The target is an O-acetylhomoserine sulfhydrylase / O-succinylhomoserine sulfhydrylase, or possibly one domain of it. The site is made mostly of loops, with a few residues from helices and a strand.

Target sequence: MHQNPGPQEIRSLLSGAGTVAVVGLSDRPHRTSHAIARALQGFGFRIFPVNPNLRGPVLGEQPYSRVGEIPETVDIVDVFRRGETVMPVAEDAVAAGARVLWMQSGVVNEPAAAYAREHGLTVVMDRCIKVDYARLVGG

The starting design, a helical minibinder of 63 residues: MLEKVMALVRKYGPDNTTDLYHELRERTPYSEEQVSAIVRIASRYPLPEARRRLEELLEEFAR

All structures and outcomes here come from computation, and none is measured in an experiment. Substitutions always refer to the binder.

The first variant carries T17P in helix 2. The starting design has no reliable placement on the target, so Thr17 has no contacts to describe. The variant ranks far higher and becomes the best design so far. Pro17 rests against the target's Arg82 and Gly106. Its ring probably both steadies the start of the helix and offers these loops a compact nonpolar surface.

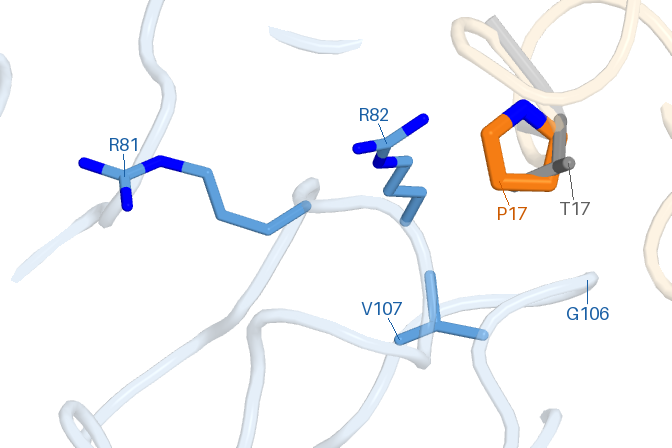
T17P, with the old side chain in gray, the new one in orange, and target residues including Arg82 and Gly106 in blue. These views use one predicted model apiece and draw its polar contacts as dashes; a bond that most other predictions lack is treated as absent in the text.

H22W replaces a helix 2 histidine that lies against the target's Thr32 and Cys128. The substitution is expected to help and is kept. Trp22 touches the target's Cys128 and Val131, which suggests that the larger ring reaches a hydrophobic patch that histidine only partly covers.

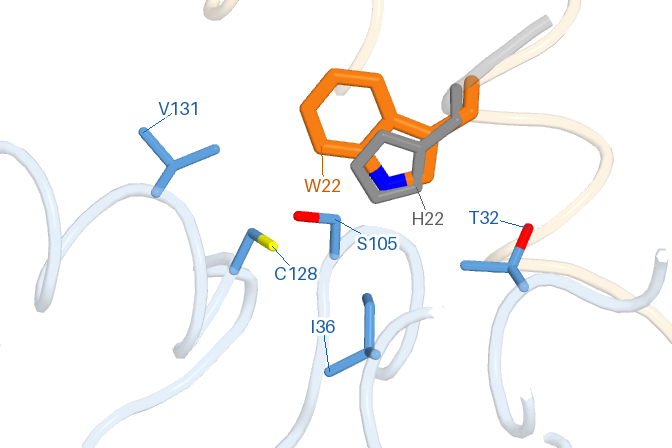
H22W beside the target's Thr32, Cys128 and Val131.

T18V alters a helix 2 threonine that contacts the target's Thr32, Phe80 and Ser105 and hydrogen bonds to the backbone of that serine. The rank is about the same, so threonine stays. Val18 sits against the target's Thr32, Phe80 and Gln104, and its nonpolar contact may offset the lost hydrogen bond.

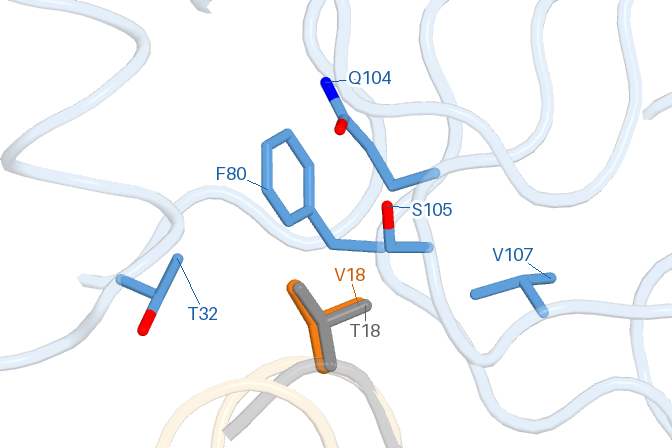
T18V among the target's Thr32, Phe80, Gln104 and Ser105.

In helix 3, R40W replaces an arginine that leans on the target's Val108 and forms a salt bridge with its Asp126. This makes little difference and is not kept. Trp40 retains only the contact with Val108, so the salt bridge appears dispensable.

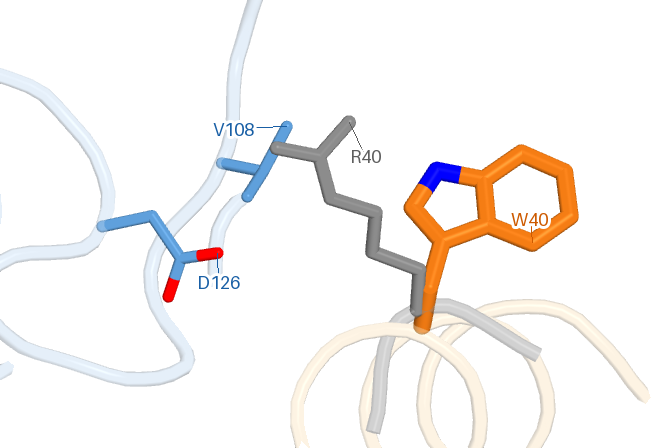
R40W next to the target's Val108 and Asp126.

The next variant combines P17Q, Y21T and S43H. Pro17 meets the target's Arg82 and Gly106, Tyr21 in helix 2 lies on its Ser105, and Ser43 in helix 3 grazes its Gly106. The variant ranks far lower and is discarded. The binder can no longer be placed reliably. Losing the proline and tyrosine rings is a plausible cause, though the three effects cannot be separated.

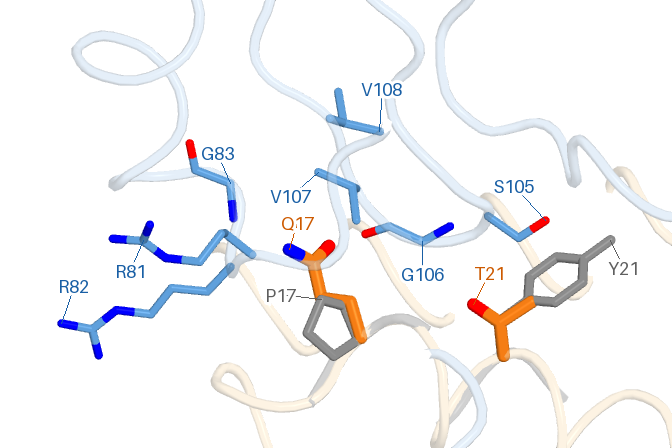
P17Q and Y21T laid onto the earlier design's pose, near the target's Arg82, Ser105 and Gly106.

N16Q lengthens a residue in the loop before helix 2, where asparagine hydrogen bonds to the target's Arg31. The rank hardly moves, and Asn16 remains. Gln16 keeps the bond and also lies along the arginine, an added contact that brings no evident gain.

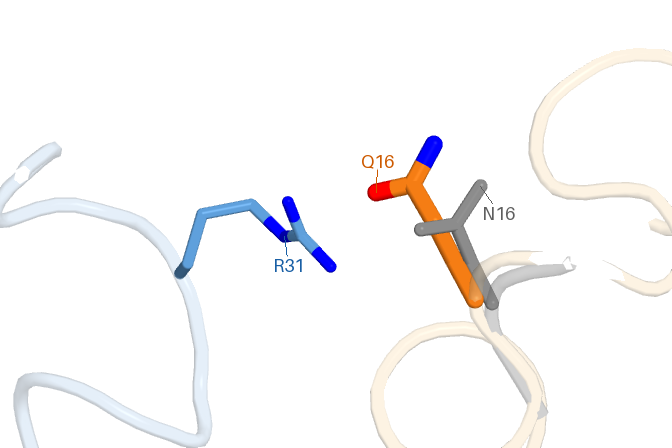
N16Q beside the target's Arg31.

D19L, E32L and R40N come together. Asp19 in helix 2 rests against the target's Arg31, forms a salt bridge with it, and hydrogen bonds to both the backbone and side chain of its Thr32. In helix 3, the binder's Glu32 has no steady contact, while Arg40 meets the target's Val108 and Asp126. The set is expected to hurt badly and is dropped. No dependable pose remains. D19L is the likeliest cause, since leucine can make none of the aspartate's polar bonds and position 40 has already tolerated losing its charge.

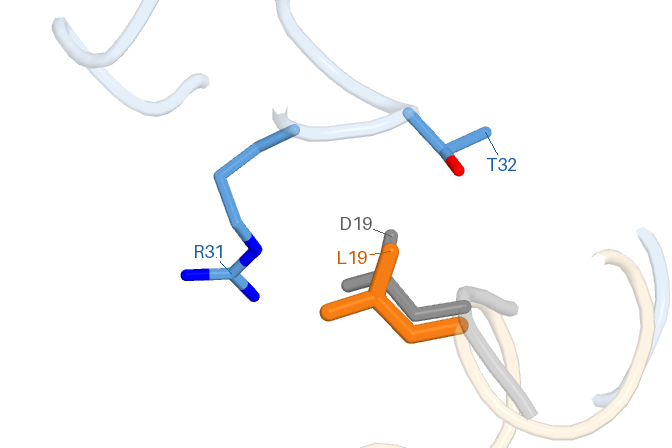
D19L laid onto the earlier design's pose, by the target's Arg31 and Thr32.

Another variant joins T18V with E32P, R40Q and E55A. Thr18 touches the target's Thr32, Phe80 and Ser105, and Arg40 its Val108 and Asp126. The binder's Glu32 and Glu55, the latter in helix 4, make no lasting contact. The variant ranks higher, and all four substitutions carry forward. Val18 meets the target's Thr32, Phe80 and Gln104, Gln40 keeps its Val108, and Pro32 and Ala55 stay out of steady contact. Elsewhere, Trp22 gains the target's Ser105 and Pro17 loses its Gly106. The binder may settle a little differently, but no single substitution can take the credit.

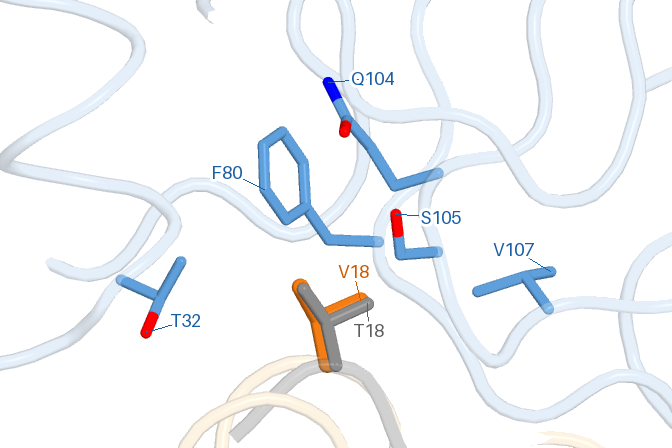
T18V with the target's Thr32, Phe80 and Gln104.

V18F puts an aromatic ring where valine fits against the target's Thr32, Phe80 and Gln104. It ranks far lower, so valine stays. Phe18 touches the target's Phe80 and Arg81, and neighbouring Asp19 no longer packs against the target's Arg31. The ring is probably too large for a space that accepts threonine or valine.

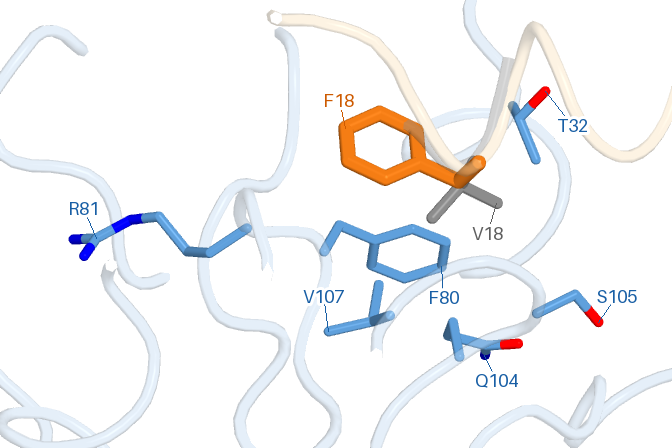
V18F among the target's Thr32, Phe80, Arg81 and Gln104.

Next come D19H, Y21Q, V39E and Q40R. Asp19 bonds to the target's Arg31 and Thr32, and Tyr21 covers its Ser105 and Gly106. From helix 3, Val39 touches the target's Gly106 and Gln40 its Val108. This combination is expected to hurt greatly and is set aside. The binder has no settled position. Possible reasons are the loss of the aspartate's charge and the arrival of polar side chains where a ring and a valine cover the target's loop.

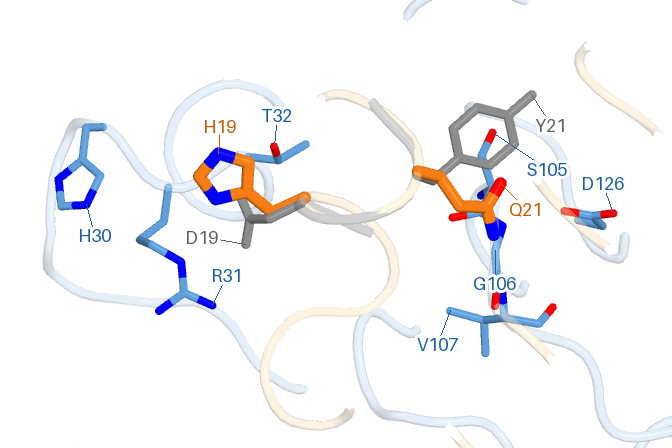
D19H and Y21Q laid onto the earlier design's pose, near the target's Arg31, Thr32, Ser105 and Gly106.

S36A removes a helix 3 hydroxyl that hydrogen bonds to the target's Asp126. The variant ranks far lower and is not kept. Ala36 only brushes the aspartate, and Trp22 loses contact with the target's Ser105. The serine's bond likely anchors helix 3, perhaps especially now that position 40 no longer pairs with the same aspartate.

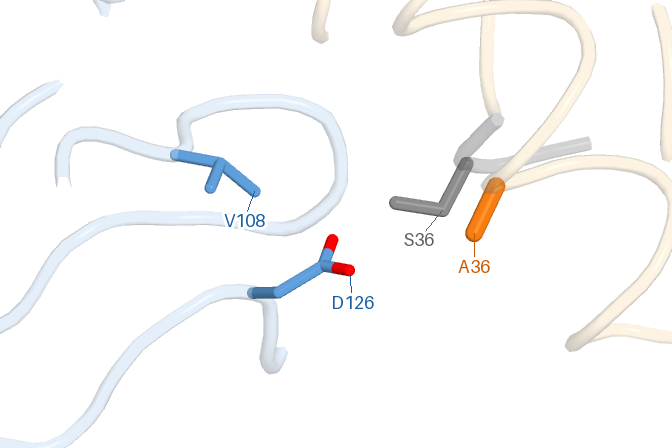
S36A next to the target's Val108 and Asp126.

P17N, Y21T, S36K and R44H span helices 2 and 3. Pro17 rests on the target's Arg82, Tyr21 covers its Ser105 and Gly106, Ser36 bonds to its Asp126, and Arg44 just reaches its Glu84. The variant falls far below the best design so far and is dropped. Its placement is uncertain, which fits the earlier single substitutions at positions 17 and 36, though neither is isolated here.

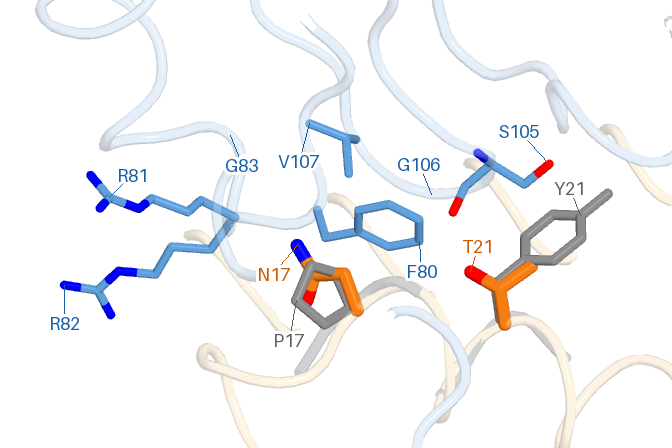
P17N and Y21T laid onto the earlier design's pose, by the target's Arg82, Ser105 and Gly106.

N16Q returns with E33A in helix 3 and L54I in helix 4. Asn16 hydrogen bonds to the target's Arg31, while Glu33 and Leu54 have no stable target contact. Together they are expected to help, and this becomes the best design so far. Gln16 again adds packing to its bond with the arginine, and Ala33 and Ile54 make no steady contact. Since N16Q alone is neutral in the earlier design, the contacts do not explain the gain.

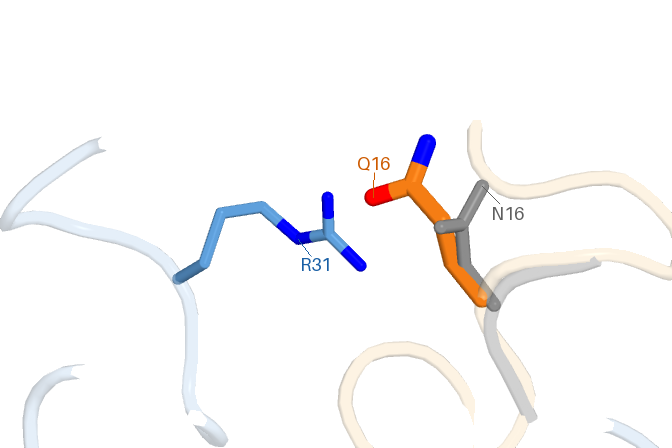
N16Q with the target's Arg31.

V18L, Y21R and V39G are tried together. Val18 sits against the target's Thr32, Phe80 and Gln104, Tyr21 against its Ser105 and Gly106, and Val39 against that same glycine. The variant ranks far lower and is discarded. No reliable pose emerges. Leucine may crowd its space, arginine replaces a flat ring with a flexible charge, and glycine removes packing and may loosen the helix. Any of these could contribute.

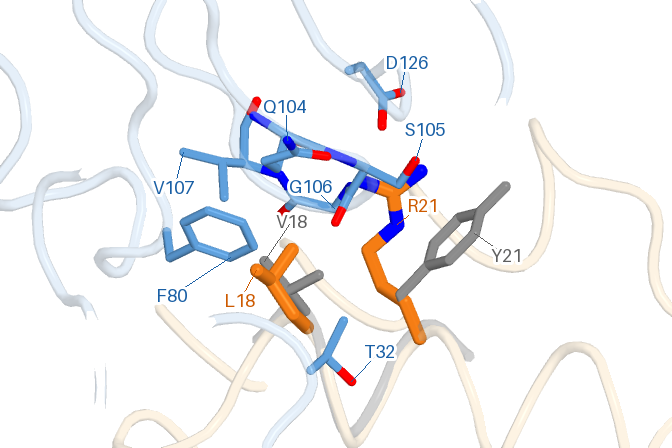
V18L and Y21R laid onto the earlier design's pose, near the target's Thr32, Phe80, Ser105 and Gly106.

E56R reverses the charge of a helix 4 glutamate with no lasting target contact. The effect is about neutral, and Glu56 stays. Arg56 also finds no steady partner, and although Trp22 loses touch with the target's Val131, the rank does not reflect it.

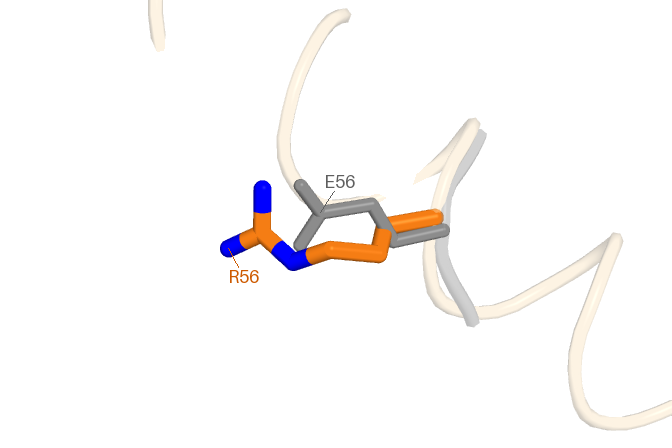
E56R, with no target residue close enough to be drawn.

W22Y is combined with Q40R, E56R and R63Q. Trp22 lies on the target's Cys128 and Val131 and Gln40 on its Val108, while Glu56 and the terminal Arg63 have no steady contacts. The variant is expected to hurt substantially and is dropped. Tyr22 instead touches the target's Thr32 and hydrogen bonds to and packs against its Ser105. Arg40 keeps the target's Val108, and the other two still lack partners. Leaving the hydrophobic patch altogether is the likeliest cost, though W22Y is not tested alone.

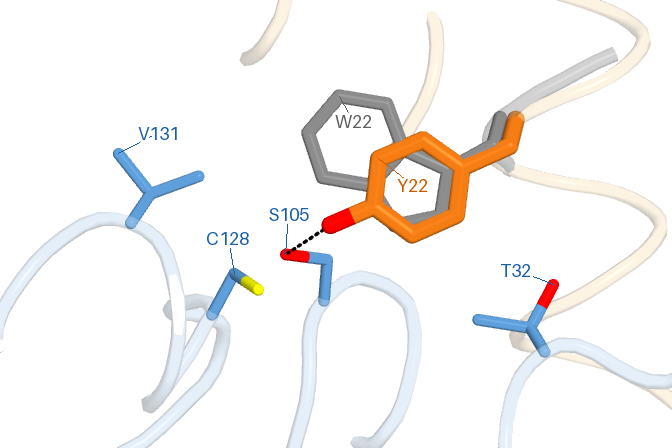
W22Y among the target's Thr32, Ser105, Cys128 and Val131.

K4R replaces a helix 1 lysine that makes no consistent contact with the target. The rank is essentially unchanged, and lysine stays. Arg4 makes no such contact either and keeps the same charge, which probably explains the indifference.

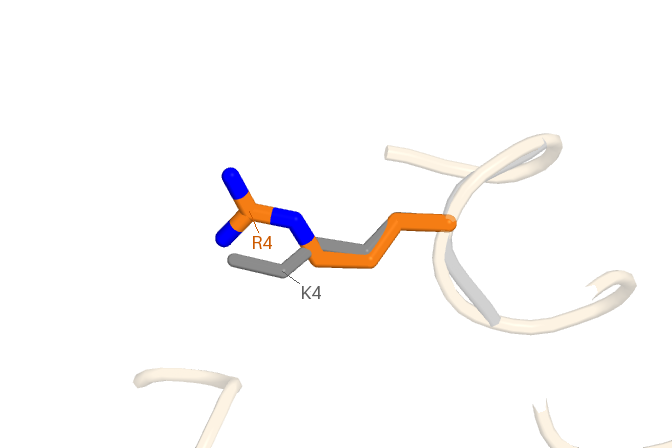
K4R, with no target residue near enough to be shown.

The best design overall is the variant that adds N16Q, E33A and L54I to the previously kept T17P, H22W, T18V, E32P, R40Q and E55A. It ranks far higher than the start, and its interface is predicted with confidence.

Its sequence: MLEKVMALVRKYGPDQPVDLYWELRERTPYSPAQVSAIVQIASRYPLPEARRRIAELLEEFAR

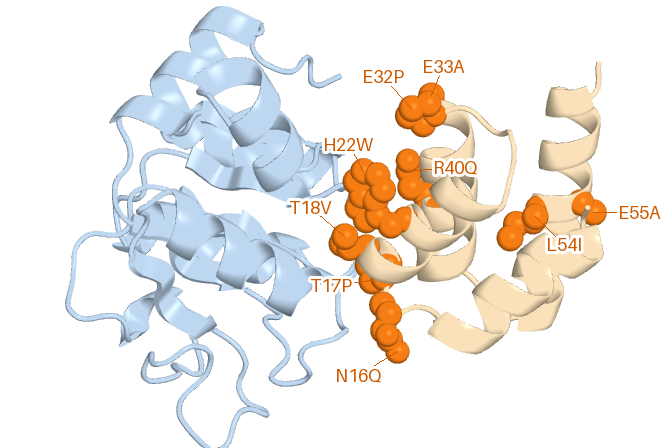
The whole final complex, with the target in pale blue, the binder in pale orange, and side chains that differ from the start as orange spheres.

Against this target, the predictions favor an interface carried by helix 2 and the loop before it. They favor proline at binder position 17 against the target's Arg82, and a small branched residue, valine or threonine, at 18 beside its Phe80. Tryptophan at 22 suits the target's Cys128 and Val131. Aspartate at 19, bonded to the target's Arg31 and Thr32, and tyrosine at 21, over its Ser105 and Gly106, also appear important, although they are only changed alongside other positions. In the binder's loop, Asp15 forms a salt bridge with the target's Arg82, and an amide at 16 bonds to its Arg31.

On helix 3, the predictions favor serine at 36 to hydrogen bond with the target's Asp126. Val39 lies against the target's Gly106 and Arg44 against its Glu84, while position 40 accepts arginine, tryptophan or glutamine against its Val108. The predictions disfavor a bulky ring at 18, loss of the hydroxyl at 36, and combinations that replace Pro17, Asp19, Tyr21 or Trp22.